Scientist: The target is a bacterial type II toxin-antitoxin system HicA family toxin: MAKIPAFSSKDLEKALHNLGFTVDKSKGKGGHYKAKCPAEIVLQPGQKSFIIIPHTKEIYENLRNKILKEVKNFRFTEEQFLEALKK

The starting nanobody, numbered sequentially along its chain, is: QVQLQESGGGLVQAGGSLRLSCAASGNLNSNNTMGWYRQAPGKEREFVASINSEDDIFYADSVKGRFTISRDNAKNTVYLQMNSLKPEDTAVYYCAVFLYTFGGRLRIHNYWGQGTQVTVSS

Here is the predicted structure of the unmutated complex.
Amino acid sequence: MAKIPAFSSKDLEKALHNLGFTVDKSKGKGGHYKAKCPAEIVLQPGQKSFIIIPHTKEIYENLRNKILKEVKNFRFTEEQFLEALKK
Amino acid sequence: QVQLQESGGGLVQAGGSLRLSCAASGNLNSNNTMGWYRQAPGKEREFVASINSEDDIFYADSVKGRFTISRDNAKNTVYLQMNSLKPEDTAVYYCAVFLYTFGGRLRIHNYWGQGTQVTVSS
Repeated sequence: MAKIPAFSSKDLEKALHNLGFTVDKSKGKGGHYKAKCPAEIVLQPGQKSFIIIPHTKEIYENLRNKILKEVKNFRFTEEQFLEALKK
Repeated sequence: QVQLQESGGGLVQAGGSLRLSCAASGNLNSNNTMGWYRQAPGKEREFVASINSEDDIFYADSVKGRFTISRDNAKNTVYLQMNSLKPEDTAVYYCAVFLYTFGGRLRIHNYWGQGTQVTVSS
């Protein structure tokens, strides 16, 4: 299984857009952007409807793995995320 | 177009078991997710279980340990084995197929079955 490549917060934003998330760049506490999941995804009760896009220059391996796990929790495959990163 | 046909619903006593099946036909691609959702009267449809094209399996917290999803890719059929059923599992159960295509961005195409009633009596 291929290792997730390094990506920036900008790469992540584009990848989530390519997966159908809607990125909300409105200011809030902490300055993080939220990417709301596609409407087609039916969530379980209590599941948050968004992924946080970190405002950091560097996304280290531990955070990249956490982000992949979050994307998979919206029932996307690793391959779909990798494809979205390439676009 | 994708057509979905559920079967296996019915009336069962609490603690009992049912097995739901859903056969998909039409233009499927290999990049799909099959799943089960349910809707009780007066409530929103909620996620129950899914299996994606990498065979990752996801369950709602309320059914973990009791329900098992599986699929037969040769038959384009998804199953839901429901054990230890409770009255709160009573709902119309819907099969869904989500097809994923790329044409600039990922597009999700949702197809839903007509639903099968599951009723769990005390």

Colleague: All structures and effects here come from computer prediction, with nothing measured in a lab.

Scientist: What does Y100R do in the binder's CDR3?

Colleague: The starting design has no reliable pose, so Y100 has no known partners. Predicted affinity is lower with arginine. The variant's placement is uncertain too, leaving no contacts to explain why.

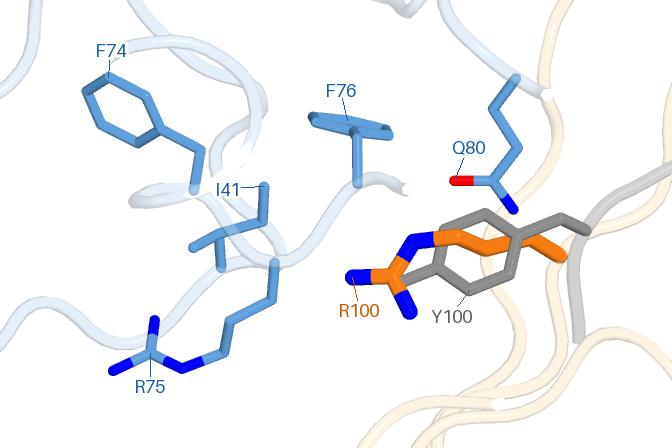
Y100R near target R75, F76 and Q80, with the old side chain gray, the new one orange and target residues blue. Here and below, any dashes link polar atoms that lie close in one sampled model; the description keeps to bonds found in a majority of the models.

Scientist: What about F58D/I108E, in CDR2 and CDR3?

Colleague: Neither original residue has contacts we can trust. The pair is predicted to weaken binding. Two hydrophobic side chains become acids, but the pose stays unresolved, and neither mutation can be singled out.

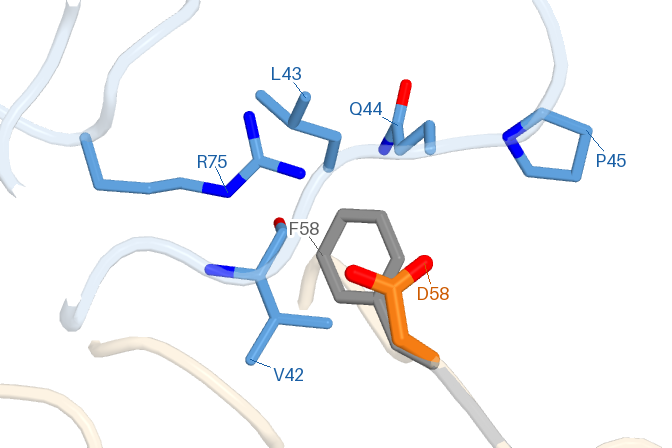
F58D near target L43, Q44 and R75, with the old binder laid onto the new pose.

Scientist: How does S53H/Y100W fare?

Colleague: The partners of S53 in CDR2 and Y100 are unknown. The predicted effect is negative, and with no dependable pose for the bulkier pair, the cause is unclear.

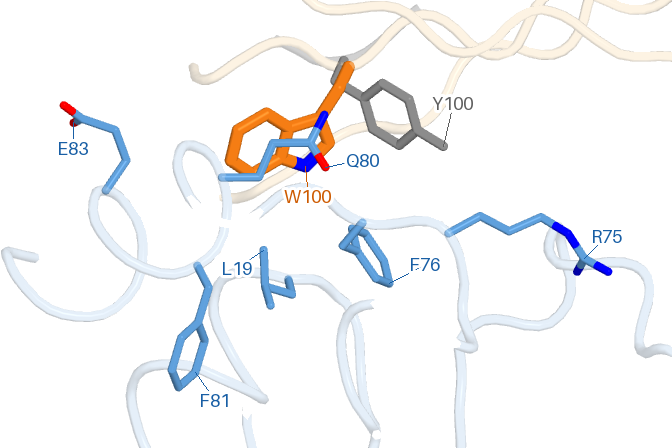
Y100W near target R75, F76 and Q80.

Scientist: Suppose a CDR2 charge is reversed with D56K.

Colleague: D56 can't be placed against the target with any certainty. Lysine is expected to hurt and yields no clear pose either, so the starting design remains the baseline.

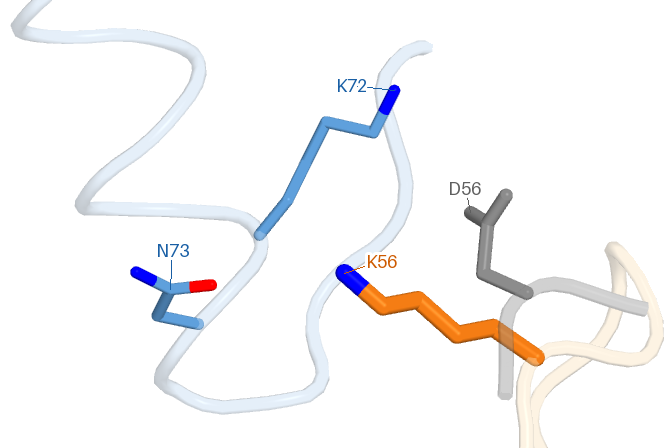
D56K near target K72 and N73.

Scientist: What happens with S50G in CDR2?

Colleague: S50 has no established contacts. Predicted affinity is much higher with glycine, and this becomes the baseline. A credible pose emerges, although G50 itself makes no stable contact. The effect is probably indirect, perhaps giving neighboring residues room or flexibility in this particular sequence.

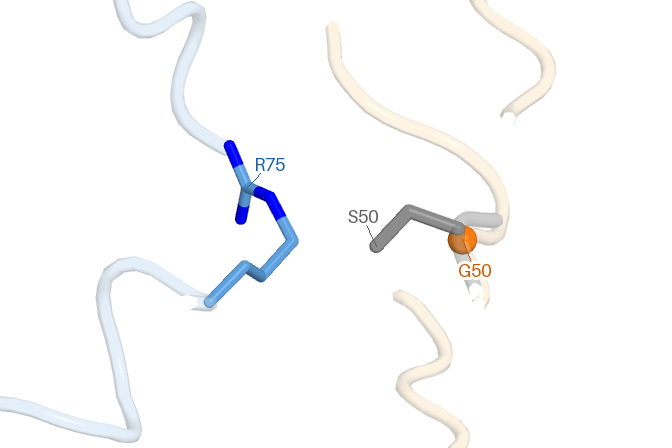
S50G near target R75.

Scientist: What does N52Q/E54S change in that loop?

Colleague: Both original residues rest against target T77. Binder N52 hydrogen-bonds to the target backbone at R75, and binder E54 does so at E78 and E79. The pair is predicted to be very damaging. The pose becomes unreliable, possibly because those bonds depend on side chains of a particular reach, though either mutation could be responsible.

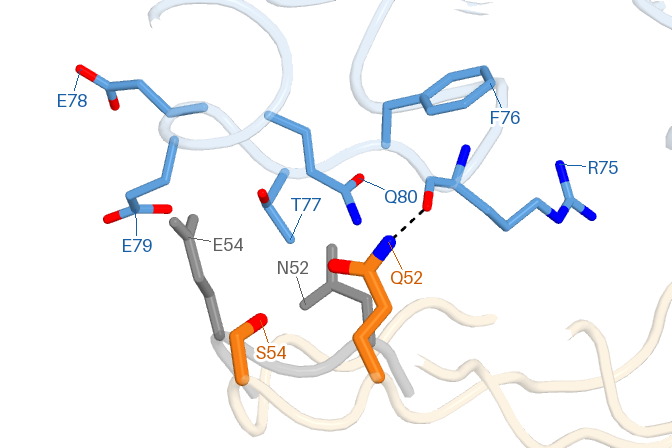
N52Q/E54S beside target R75, T77, E78 and E79.

Scientist: How about D56E?

Colleague: Binder D56 forms a salt bridge with target K72. Lengthening it is predicted to weaken binding sharply. The bridge survives, but binder N52 and E54 lose their bonds to the backbone of target R75 and E78, and framework F47 stops packing on target L43. In this baseline, the extra length may shift how the binder sits.

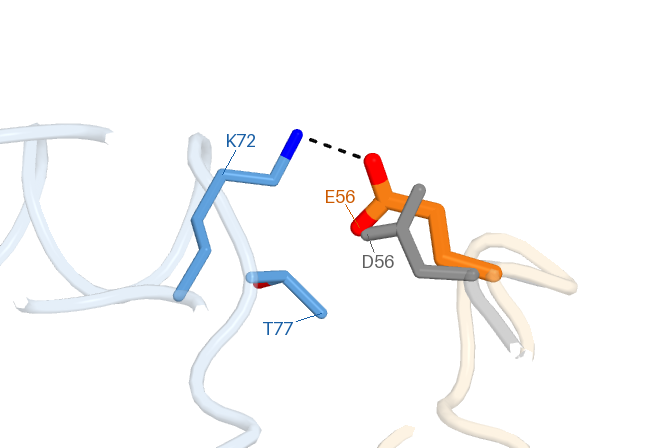
D56E beside target K72 and T77.

Scientist: What does F102L do in CDR3?

Colleague: The F102 ring lies against target E83, A84 and K87. Predicted affinity is far lower with leucine, which holds no lasting contact. Binder R105 reaches target G20 and binder F58 reaches target K72, but that apparently can't replace a broad ring on this patch.

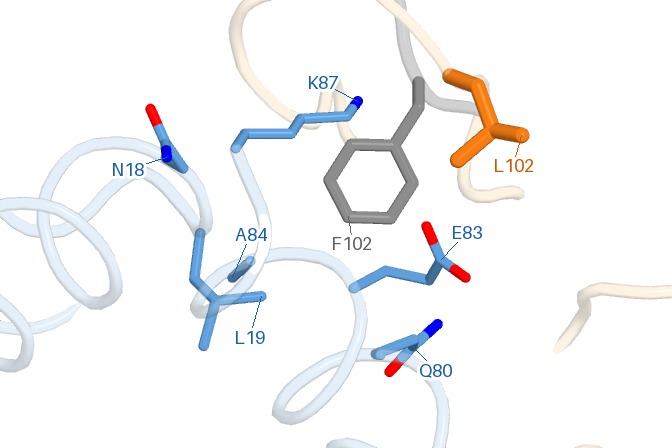
F102L near target E83, A84 and K87.

Scientist: Take Y59F, which removes a hydroxyl in CDR2.

Colleague: Y59 only grazes target Q44. The predicted effect is strongly negative. F59 gains a backbone hydrogen bond to Q44, and binder N31 meets target Q80. However, the framework loses E46's packing on target P45, and F47's packing and backbone bond with target L43. Those losses may be the cost, though the contacts don't show how a hydroxyl causes them.

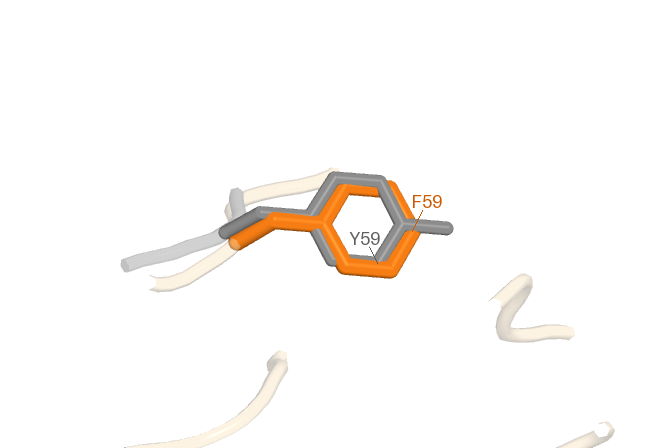
Y59F, with no target residue close enough to be drawn.

Scientist: What comes of F102W/L106M in CDR3?

Colleague: Binder F102 covers target E83, A84 and K87, while binder L106 touches target L19 and F76 and bonds backbone to backbone with N18. The pair is predicted to strengthen binding and joins S50G in the baseline. With the old contacts kept, W102 extends to target N18 and L19 and hydrogen-bonds to E83, and M106 reaches target Q80. Binder R105 also bonds to the backbone of target F21, and binder F58 meets target K72. A wider ring and a longer, flexible chain plausibly cover these helices better, but their shares can't be separated.

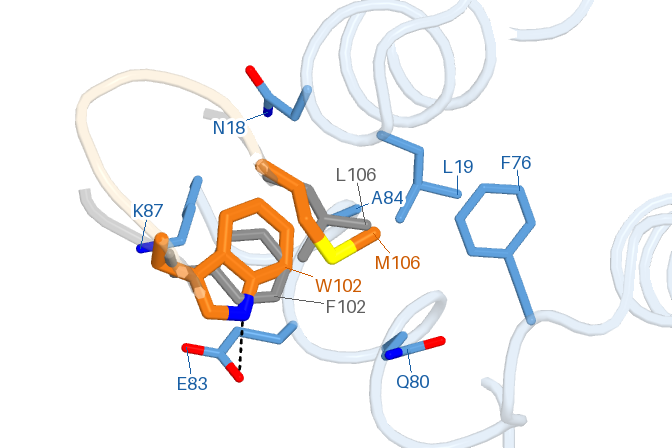
F102W/L106M against target N18, L19, F76, Q80, E83, A84 and K87.

Scientist: What if CDR2 carries F58S?

Colleague: Binder F58 leans on target K72 and R75. Serine is expected to hurt a great deal. It has no stable partner, and the framework contacts of F47 with target L43 and A60 with target Q44 disappear, although binder Y100 gains a bond to the target's R75 backbone. The ring probably suits the long carbon stems of lysine and arginine, which serine is too small to cover.

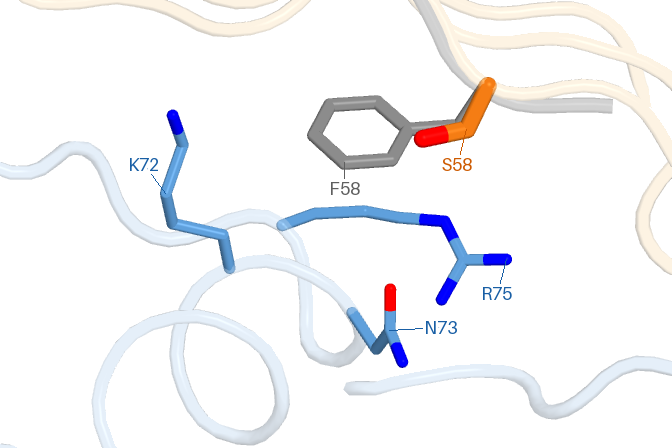
F58S near target K72, N73 and R75.

Scientist: How does N31D/E54R/F58I behave?

Colleague: In CDR1, N31 hydrogen-bonds to target Q80. Binder E54 packs on target T77 and E78 and bonds to the backbone of E78 and E79, despite E79's like charge. Binder F58 rests on target K72 and R75. Together, the mutations are predicted to be highly damaging. D31 keeps its bond and R54 forms a salt bridge with E79, but the backbone bonds from position 54 go, I58 moves to target N73, and the framework lets go of target L43 and P45. The new charge pair seems not to cover those losses, though no single mutation can be blamed.

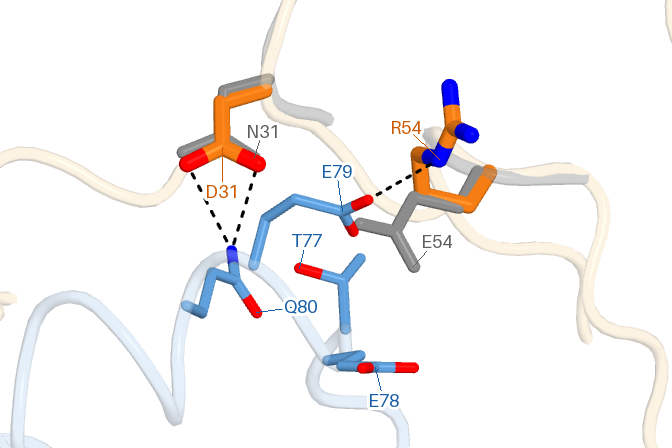
E54R and N31D beside target T77, E78, E79 and Q80.

Scientist: What does restoring serine with G50S do?

Colleague: G50 has no regular partner. Predicted affinity drops steeply. Serine just brushes target R75, and binder Y100 bonds to that residue's backbone, but binder F47 and A60 part from target L43 and Q44. Among these neighbors, even a small side chain may nudge the framework away.

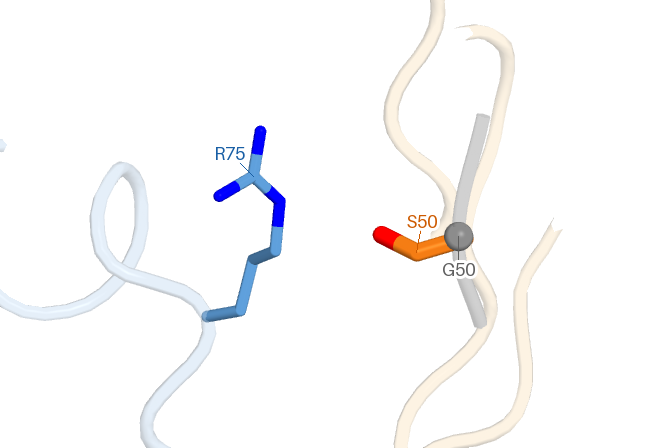
G50S near target R75.

Scientist: What about S53R, nearby in CDR2?

Colleague: Binder S53 makes only slight contact with target T77. The mutation is predicted to weaken binding greatly. Arginine packs on T77 and forms a salt bridge with target E79, yet the framework again leaves target L43 and Q44. Accommodating the long side chain may tilt the binder.

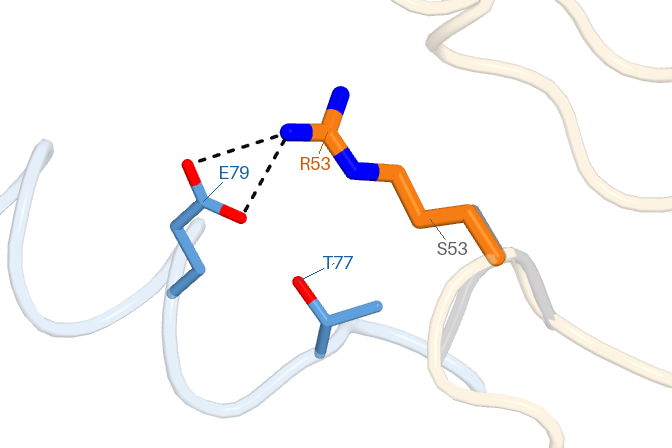
S53R beside target T77 and E79.

Scientist: How does CDR3 respond to F98L?

Colleague: F98 skims target E40 and I41. Leucine is predicted to be tolerated, with essentially no change, so the baseline stays. L98 packs on target R75, binder Y100 bonds to R75's backbone, and binder D56 packs on target K72. Meanwhile, binder F58 trades target R75 for N73, and binder N110 stops packing on target E40. Gains and losses seem to cancel.

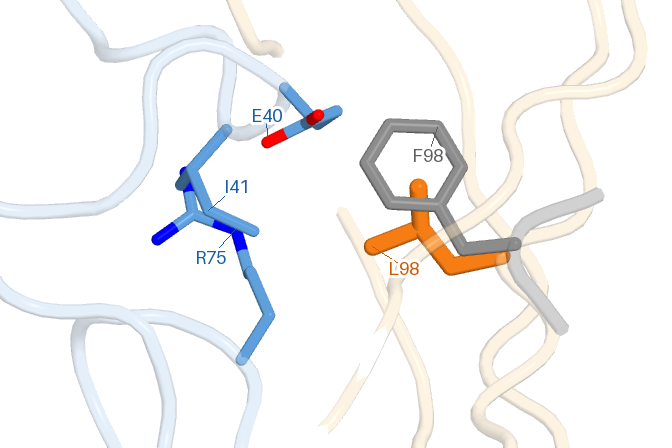
F98L near target E40, I41 and R75.

Scientist: What is the effect of D56N/Y59W/Y100F?

Colleague: Binder D56 has its salt bridge to target K72, Y59 lightly touches target Q44, and Y100 sits on target F76. The predicted effect is large and negative. Neutral N56 hardly touches K72, W59 still only grazes Q44, and F100 adds target Q80. The framework loses target L43 and P45. That and the missing salt bridge are plausible causes, but the mutations aren't tested separately.

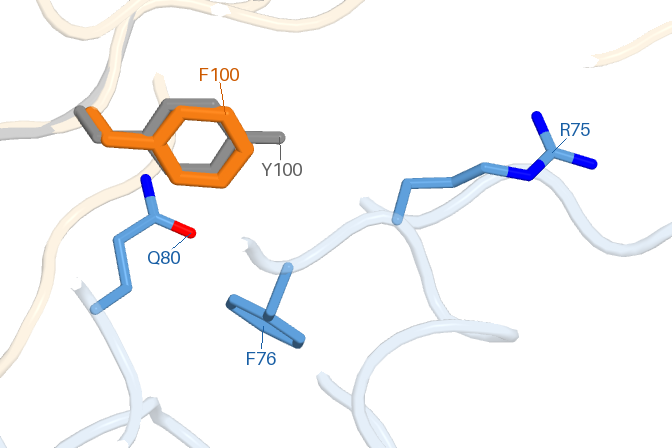
Y100F near target R75, F76 and Q80.

Scientist: What happens when G50S/D56E/F98L come together?

Colleague: In the baseline, G50 has no firm contact, D56 pairs with target K72, and F98 skims target E40 and I41. The combination is predicted to be advantageous and becomes the baseline. S50 brushes target R75, L98 packs on it, and binder Y100 bonds to its backbone. E56 both packs on K72 and keeps the salt bridge. Binder E54 loses its bond to target E78, and binder F58 and N110 stop packing on target R75 and E40, but binder F47 holds on to target L43.

Alone, G50S and D56E each lose that packing and much predicted affinity, D56E on an earlier baseline, while F98L is neutral. Perhaps the smaller leucine lets the region around R75 accommodate the other mutations, though the contacts don't establish that.

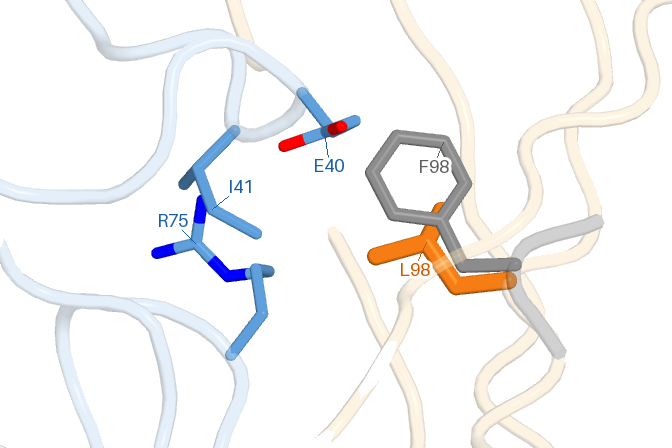
F98L near target E40, I41 and R75.

Scientist: What does I108K do in CDR3?

Colleague: I108 nestles among target P38, E40, I41 and F76. Lysine is expected to hurt severely, and no trustworthy pose remains. Despite nearby E40, the patch is mostly hydrophobic, so burying a charge there is probably costly.

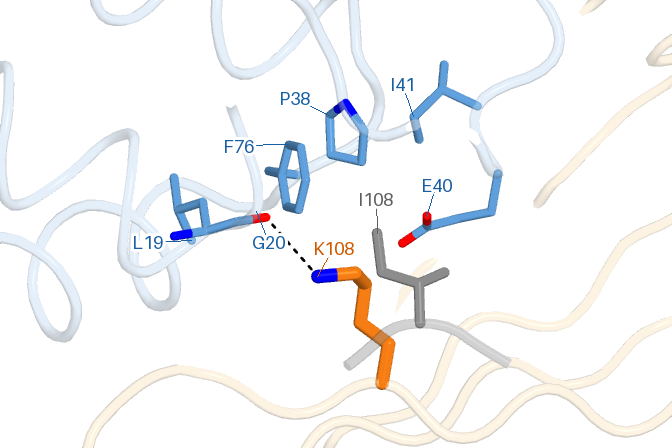
I108K near target P38, E40, I41 and F76.

Scientist: How about T33L/Y100E?

Colleague: T33 in CDR1 has a glancing contact with target R75. Binder Y100 bonds to R75's backbone and packs on target F76 and Q80. Predicted affinity is much lower, and the pose becomes uncertain. Glutamate may be a poor substitute for a ring against F76, or leucine may crowd R75.

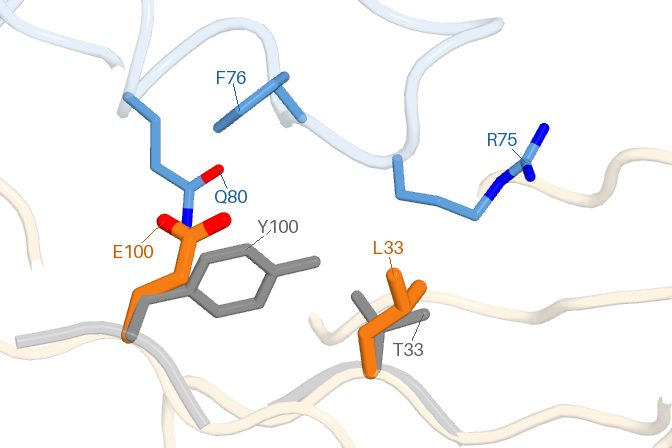
Y100E and T33L near target R75, F76 and Q80, with the variant laid onto the earlier design's pose.

Scientist: Which design comes out best overall?

Colleague: The one carrying D56E/F98L/F102W/L106M, with position 50 back at its original serine. It has a confidently modelled interface and far higher predicted affinity than the start: QVQLQESGGGLVQAGGSLRLSCAASGNLNSNNTMGWYRQAPGKEREFVASINSEDEIFYADSVKGRFTISRDNAKNTVYLQMNSLKPEDTAVYYCAVLLYTWGGRMRIHNYWGQGTQVTVSS

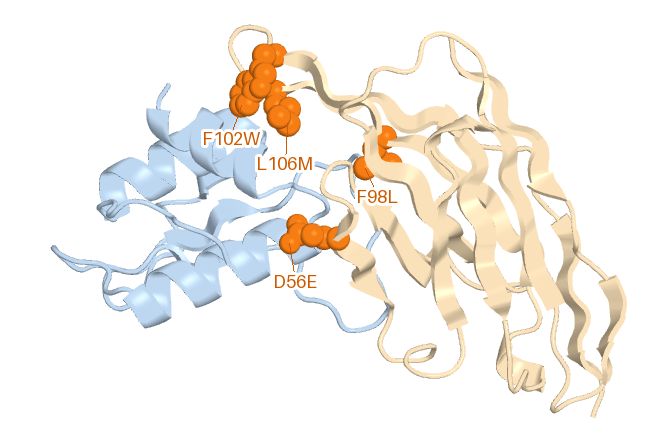
The final complex, with the target pale blue, the binder pale orange and side chains that differ from the start as orange spheres.

Scientist: So what does this target want from a binder?

Colleague: The predictions favor a CDR3 with broad, mostly hydrophobic coverage. That means a large aromatic at 102 against target E83, A84 and K87, methionine at 106 and tyrosine at 100 on target F76, and isoleucine at 108 among target P38, I41 and F76. In CDR2, they favor an acid at 56 and a ring at 58 beside target K72, with N52 and E54 kept along target T77. The framework matters too, especially F47 against target L43, a contact lost in many steps with lower predicted affinity.

They disfavor shrinking the rings at 58 or 102, putting charges at 100 or 108, and pursuing a salt bridge to target E79 at the framework's expense. Binder positions 50, 56 and 98 are best judged together, since serine, glutamate and leucine there are predicted to help in combination, although none does as a single mutation.